Engineer: The target is a small secreted protein from Pezizomycotina: MHFMKITAFLFLTSAAGVLAAPTNAIIRRGAARTFAELSISSGTAGNAEAEAKAVFPTPSDLASVSSDDLDTLKTERETAEDAETDGFNPAIDDATDDATKTALQNGKIKNKVLKLTGEVLALKIAQAQGDENADKIAEEQEKLDTNIQLDKEAAGQESQTVDFDGN

The starting nanobody is: QVQLVESGGGLVQAGGTLKLSCAASGSISSIYIMAWYRQAPGKQRELVASISSDGTTNYADSVKGRFTISKDNAENTLYLRMNSLKPEDTAVYYCKALPWGGSDIDQYWGQGTQVTVSS

Predicted starting complex, target first:
């Protein structure tokens, strides 16, 4: 498993549709998602906490998360971190108009909520499996809470992602 | 570096009005969002209101319709006009600024001003 968001797909009485199944009922096996698949930064600021939890849902039993799933989570958190340093930061520095700079800054803050949500979850899983992480979890939770509040400061404003392909 | 100094706090009866000011020393041309936070005794600091560089405002539900955030760019000053004050509004009020490109550690905070609302 996988604590990726699952969007079930459904078969009705007819087999004729070519609808893309909502992927979240089909867990992506063994493959980390790309930044384009992970990003919560497009759209509207102010709801990053809920959006990040949908990307990194908390498993019901942290102790039974597989080592492969934990590794995938850590990889996806690193992808979000790399998007900050190599995508958002240079794009904000390069932006010449205030509307674009604001939307990119809003997107950066939402991305920090995503990254920190994944990081806190990974630390909690490792702690449930024997690591002593309580101090680190408290430290990262404080950073997460701060960025959730920064996202709320911008509530309702346009938010923009970056085209980050650290492929 | 930006320094923020709050003023205008004090003791007021329930139903009263106060206007808080936050004077910024130094340039605020690089400021993406300014905000007011408050912290009541024994509680965590909470967002009260924010104003972005384009003038867009947001408010906590507990203060909507009673409080108004504004800024004067020529005076480098942020304001919070608080009407219909309640004892629950009793707190230290903090001014905050976040620069463009800033992270969670790049925030500038004032020292706070006490607001006390008597019943």
């Amino acid at each position: 498993m996988h604590f990726m968001k699952i969007t079930a797909f459904l078969f009705l009485t007819s087999a004729a549709g070519v609808l893309a199944a909502p992927t979240n009922a089909i867990i992506r096996r063994g493959a980390a998602r790309t930044f384009a698949e992970l990003s919560i930064s497009s759209g509207t600021a102010g709801n990053a906490e809920a959006e990040a939890k949908a990307v990194f849902p908390t498993p019901s039993d942290l102790a039974s998360v597989s080592s492969d799933d934990l590794d995938t989570l850590k990889t996806e958190r690193e992808t979000a971190e790399d998007a900050e340093t190599d995508g958002f930061n240079p794009a904000i520095d390069d932006a010449t108009d205030d509307a674009t700079k604001t939307a990119l800054q809003n997107g950066k803050i939402k991305n920090k909520v995503l990254k920190l949500t994944g990081e806190v979850l990974a630390l909690k899983i490792a702690q449930a499996q024997g690591d002593e992480n309580a101090d680190k979890i408290a430290e990262e939770q404080e950073k997460l809470d701060t960025n959730i509040q920064l996202d709320k400061e911008a509530a309702g404003q346009e938010s923009q992602t970056v085209d980050f392909d650290g492929n | 570096q930006v320094q923020l100094v709050e003023s205008g706090g004090g003791l007021v009866q329930a139903g009263g009005t106060l206007k808080l000011s936050c004077a910024a020393s130094g340039s605020i041309s690089s400021i993406y969002i300014m905000a007011w936070y408050r912290q009541a005794p024994g509680k965590q600091r909470e967002l009260v209101a924010s104003i972005s560089s384009d003038g867009t405002t947001n408010y906590a539900d507990s203060v909507k319709g009673r409080f108004t955030i504004s800024k004067d760019n020529a005076e480098n000053t942020l304001y919070l006009r608080m009407n219909s004050l309640k004892p629950e509004d009793t707190a230290v009020y903090y001014c905050k600024a976040l620069p463009w490109g800033g992270s969670d550690i790049d925030q500038y905070w004032g020292q706070g001003t006490q607001v006390t609302v008597s019943s």

Analyst: All structures and binding outcomes here are computed predictions, not measurements.

Engineer: Does the first trial, G102K+D104S, make the nanobody a weaker binder?

Analyst: Yes, it is predicted to be far weaker. In the starting CDR3, the backbone of G102 hydrogen-bonds to target Q105, and D104 rests against target T146 and N147. The variant has no reliable placement. The loop may need glycine's flexibility, but either mutation could be responsible.

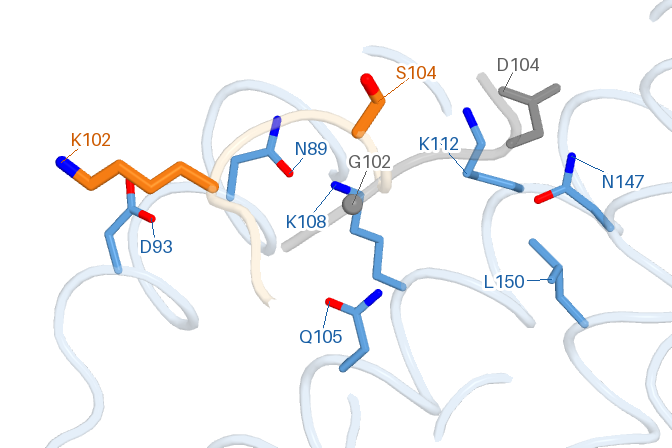
G102K+D104S laid onto the earlier pose near target Q105, K108 and N147, with old side chains gray, new ones orange and target residues blue. Only one of the repeated predictions is pictured each time, with dashes for its possible hydrogen bonds; the description keeps to bonds found in a majority of the models.

Engineer: Any binding penalty from S50G?

Analyst: Yes, a large predicted penalty. S50 in CDR2 sits against target E153 and hydrogen-bonds to its backbone. Glycine removes the side chain, and the binding geometry becomes uncertain, suggesting that this small hydroxyl helps position the nanobody.

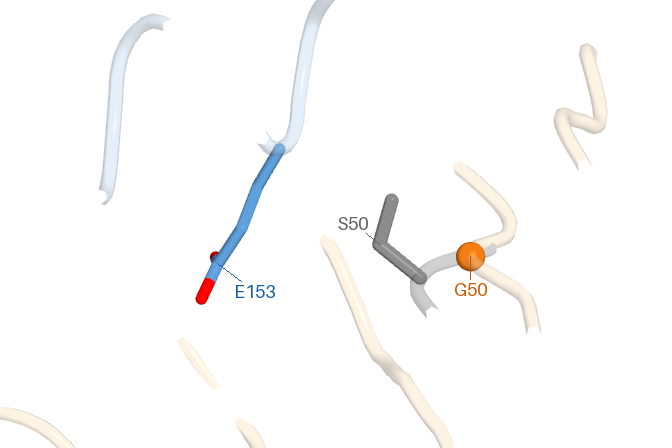
S50G beside target E153.

Engineer: What does Y32N+S50N do to binding?

Analyst: It sharply weakens predicted binding. Y32 in CDR1 lies across target T102, Q105 and I109 and hydrogen-bonds to N106. Asparagine probably covers less of that helix, while at binder position 50 it may be too bulky. No dependable complex emerges, and the effects cannot be separated.

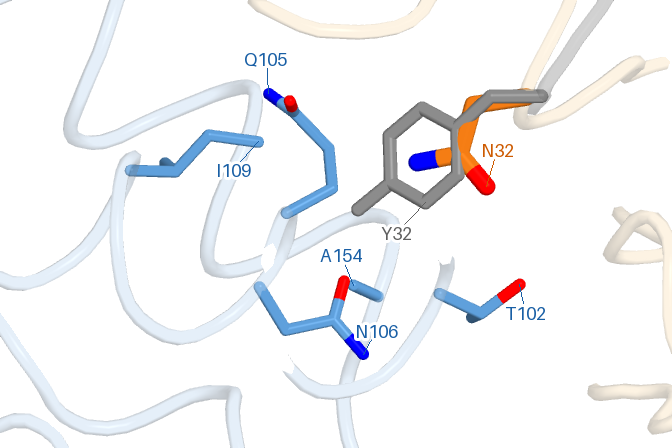
Y32N with target T102, Q105, N106 and I109.

Engineer: Can you tell me whether W100E makes it a weaker binder?

Analyst: Yes, much weaker in the prediction, with no clear binding mode. W100 in CDR3 leans on target K101 and T102. Glutamate might seem a good partner for lysine, but this patch apparently prefers a broad ring against the nonpolar parts of its side chains.

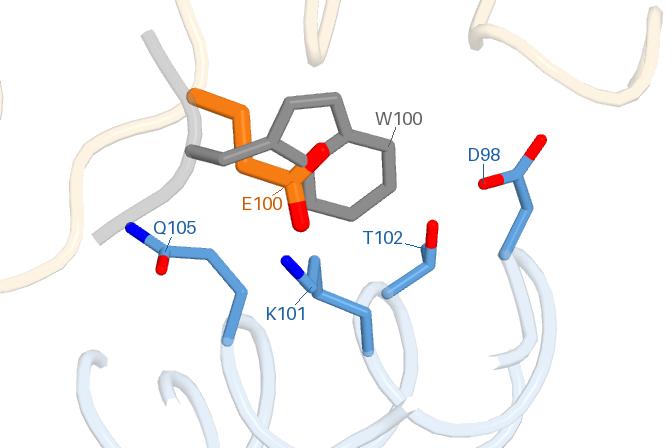
W100E with target D98, K101, T102 and Q105.

Engineer: Is there a penalty for Y32W?

Analyst: Yes, a heavy computed penalty, and the nanobody cannot be placed with confidence. Aromatic character alone seems insufficient: tryptophan is larger than tyrosine and lacks its hydroxyl, so it may fit the helix poorly or miss the hydrogen bond to target N106.

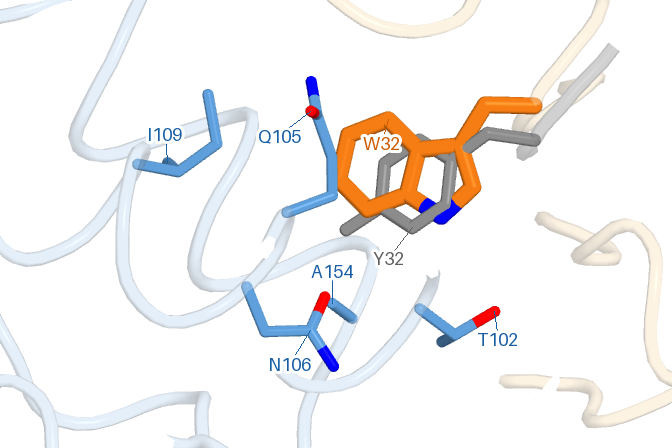
Y32W with target T102, Q105, N106 and I109.

Engineer: How does S50R affect binding?

Analyst: Predicted binding falls steeply. Although target E153 is acidic, the original serine bonds to its backbone, and a long arginine probably cannot fit the same space. There is no trustworthy structure to confirm that.

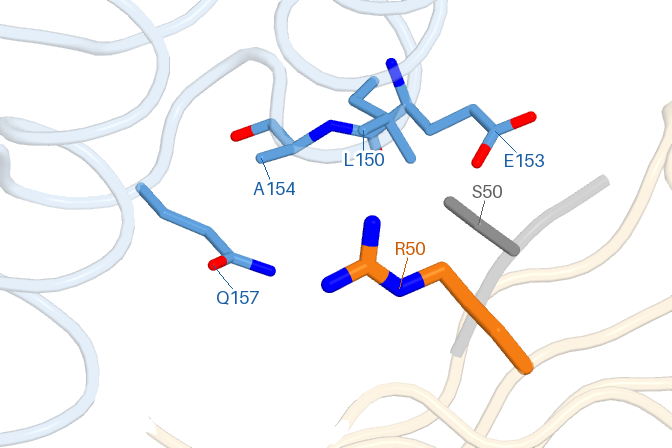
S50R with target L150, E153, A154 and Q157.

Engineer: Does S103G weaken the binder?

Analyst: No, it is predicted to be about equivalent. S103 in CDR3 has no steady contact, and glycine only grazes target I109, K112, N147 and L150. Binder D104 loses contact with target T146 and sits near the similarly charged target E84. The starting sequence remains the best design so far.

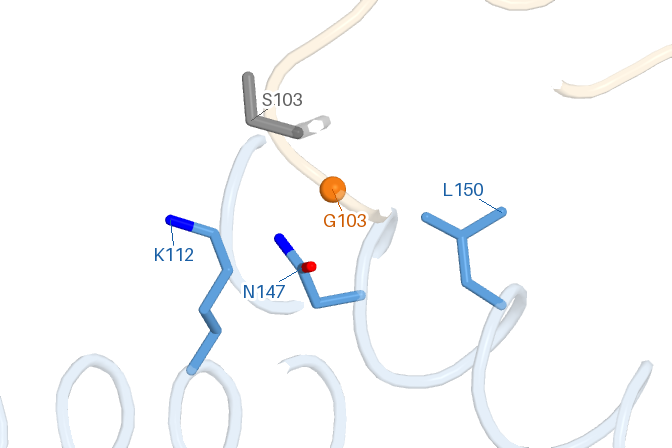
S103G with target K112, N147 and L150.

Engineer: Any binding penalty from S53N+D104E?

Analyst: None; it is a large predicted bonus, and both mutations enter the best design so far. One carbon longer than aspartate, E104 forms a salt bridge with target K112, hydrogen-bonds to N147 and lies against K143 and T146. Binder W100 also gains contact with target Q105, and binder S103 with target K112. In CDR2, position 53 merely trades a faint touch on target T102 for one on D98. Glutamate's reach is a plausible explanation, though neither mutation is tested alone.

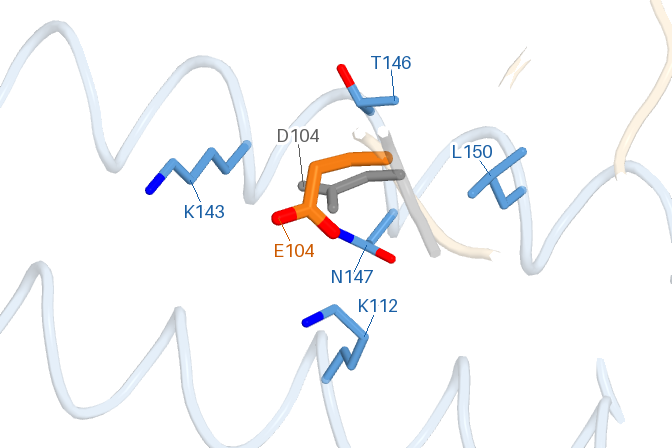
D104E with target K112, K143, T146 and N147.

Engineer: What does T56Y+E104V do to that design?

Analyst: It greatly weakens modelled binding. Y56 in CDR2 keeps threonine's contact with target Q157 and adds a bond to the backbone of G156. However, V104 touches only target T146, giving up the salt bridge and hydrogen bond. Binder S52 and N58 also lose their bonds to target Q157 and A155, respectively. These losses probably outweigh the gains, and both mutations may contribute.

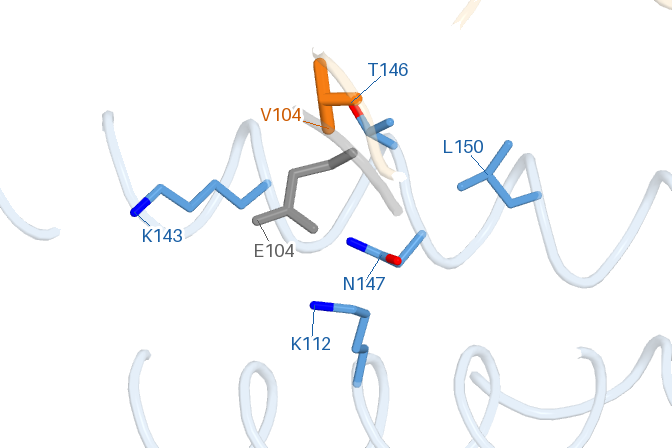
E104V with target K112, K143, T146 and N147.

Engineer: Would N58M+E104W make a weaker binder?

Analyst: Yes, it is expected to be far weaker, with no convincing placement. N58 in CDR2 hydrogen-bonds to the target backbone at E153 and A155, which methionine's side chain cannot do. Tryptophan likewise cannot replace the charge pairing with target K112. Either loss could matter.

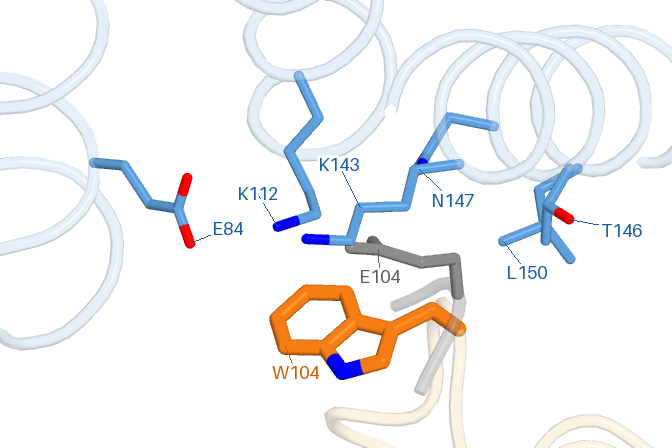
E104W with target K112, K143, T146 and N147.

Engineer: Does Y32K+G102K carry a penalty?

Analyst: Yes, a severe predicted one. Binder Y32 and G102 both engage target Q105, and Y32 also bonds to target N106. Lysines there remove a ring and a flexible glycine, and may be repelled by target K108 and K112. The complex is too uncertain to tell which matters most.

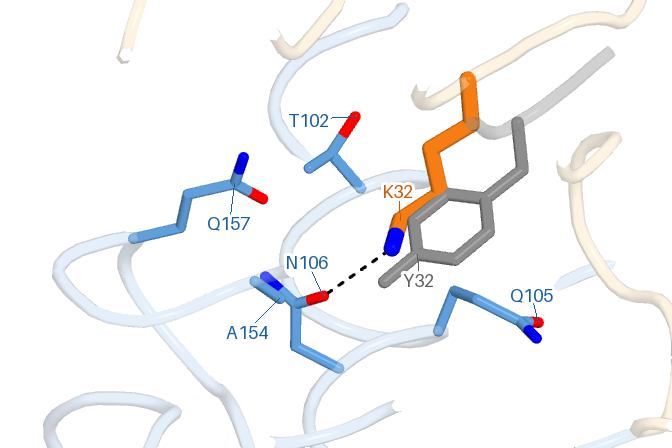
Y32K with target T102, Q105 and N106.

Engineer: What happens to binding with K96L?

Analyst: It weakens drastically in the prediction, leaving no reliable arrangement. K96, at the base of CDR3, forms a salt bridge with target E153. Leucine would leave that acid without its positive partner, so this single mutation suggests the pairing is central.

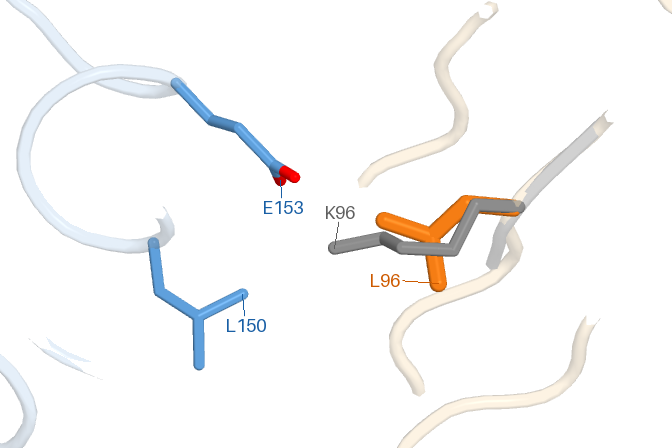
K96L laid onto the earlier pose, with target L150 and E153.

Engineer: Is the binder weaker with S103P?

Analyst: Yes, much weaker as modelled. Serine's contact with target K112 disappears, as do the backbone hydrogen bonds from binder G101 to target K108 and binder G102 to target Q105. Binder W100 also loses Q105, although binder I105 gains target L150. Since glycine is tolerated here in the starting design, proline's constrained backbone probably distorts the loop.

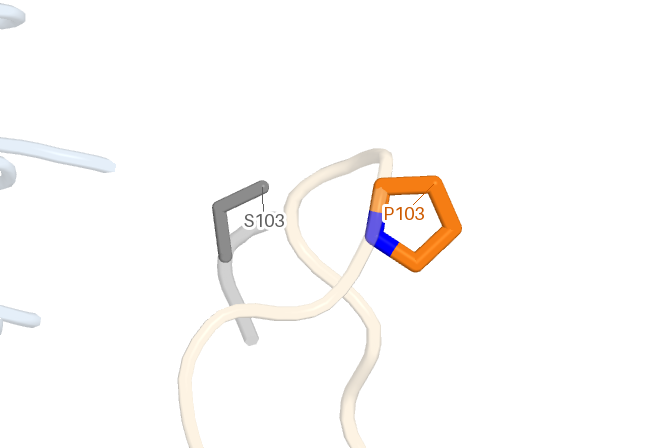
S103P, with the old binder laid onto the new pose.

Engineer: Any binding cost from S103H+E104P?

Analyst: Yes, a large predicted cost. Both original residues engage target K112. Proline removes the charge and restricts the backbone, while histidine adds bulk, but with no credible bound structure the cause stays open.

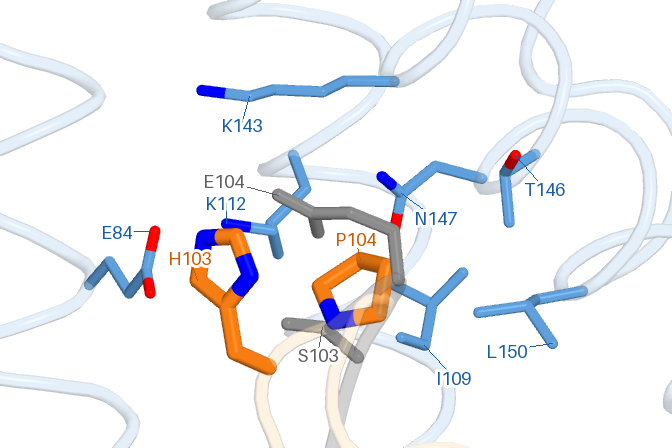
S103H+E104P laid onto the earlier pose, with target K112, K143, T146 and N147.

Engineer: What does T56P do to binding?

Analyst: It strengthens predicted binding and joins the best design so far. Proline rests against target Q157, as threonine does. Binder D54 gains contact with target T102, while binder N58 loses its bond to the backbone of target A155. Those contacts do not clearly explain the gain; proline may steady CDR2 in a useful shape.

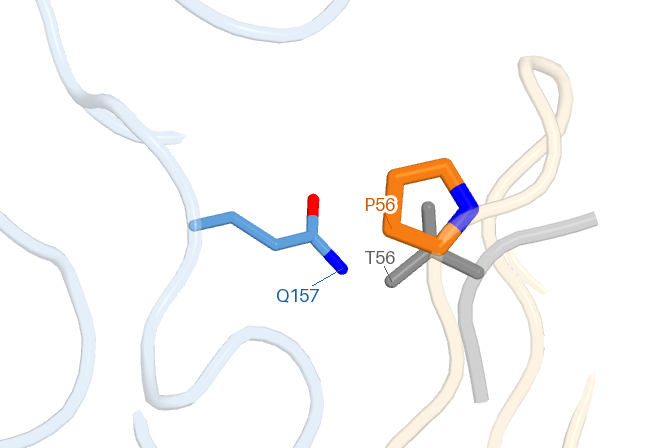
T56P beside target Q157.

Engineer: Does adding W100F make it a weaker binder?

Analyst: No, it is predicted to be stronger, and this becomes the best design so far. Phenylalanine keeps the contacts with target K101, T102 and Q105, while binder Y32 gains packing against target T102 and N106. The smaller ring may let CDR1 settle closer while preserving the nonpolar surface that glutamate lacks.

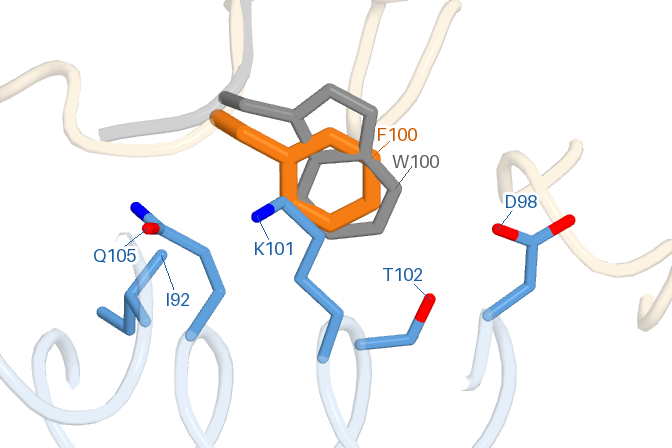
W100F with target K101, T102 and Q105.

Engineer: Any penalty from Y32D?

Analyst: Yes, a major computed penalty, and the placement becomes unreliable. Tyrosine now spans target T102, Q105, N106 and I109, still bonding to N106. A short, charged aspartate probably cannot cover that surface and is costly to bury.

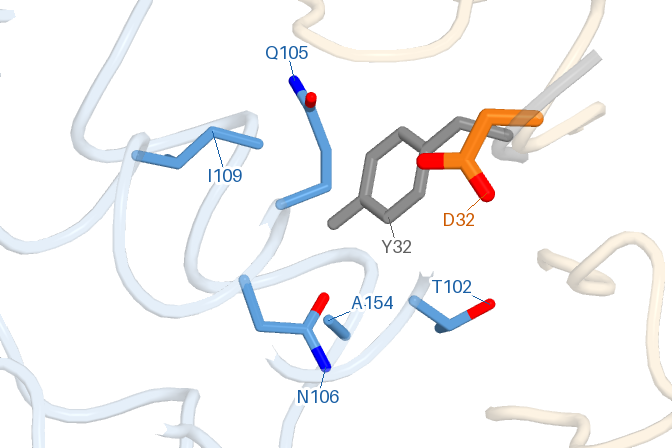
Y32D laid onto the earlier pose, with target T102, Q105, N106 and I109.

Engineer: How does S52T change binding?

Analyst: Not notably; predicted binding holds steady. Threonine preserves this CDR2 residue's hydrogen bond to target Q157 and adds packing against T102 and Q157. The extra methyl seems tolerated without clear benefit, and the mutation is not kept.

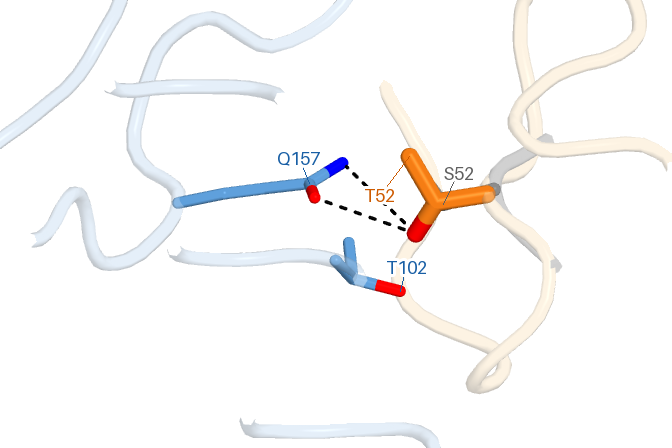
S52T with target T102 and Q157.

Engineer: Which design is best overall?

Analyst: S53N+T56P+W100F+D104E, which has a confidently modelled interface and is predicted to bind far better than the start: QVQLVESGGGLVQAGGTLKLSCAASGSISSIYIMAWYRQAPGKQRELVASISNDGPTNYADSVKGRFTISKDNAENTLYLRMNSLKPEDTAVYYCKALPFGGSEIDQYWGQGTQVTVSS

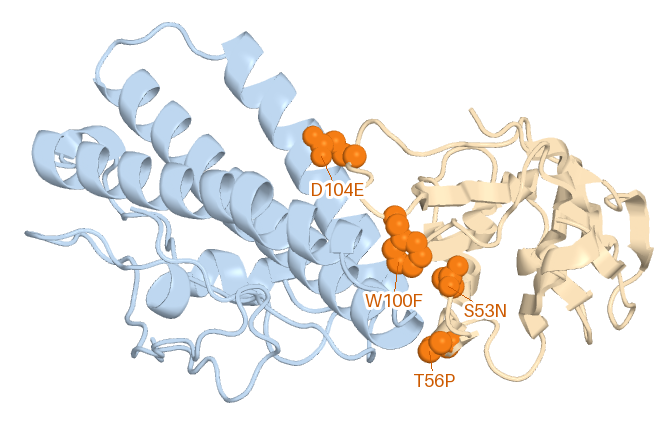
The whole final complex, with the target pale blue, the binder pale orange and side chains that differ from the start as orange spheres.

Engineer: What does this target want from a binder?

Analyst: The predictions favor surrounding target E153 with a positive K96 and a small, hydrogen-bonding S50 from the binder. Framework Y37 also bonds to it, though no trial tests that position. Along the target helix from K101 to I109, they favor tyrosine at binder position 32 and an aromatic ring at 100, preferably phenylalanine. Glutamate at binder position 104 appears suited to reaching target K112 and N147, although its gain comes together with S53N.

Rigidity depends on location: proline is favored at binder position 56 but disfavored at 103, beside the glycines whose backbones bond to target Q105 and K108. The predictions argue against replacing the binder's Y32, shrinking or enlarging S50, removing the charge of K96, or putting an acid at position 100.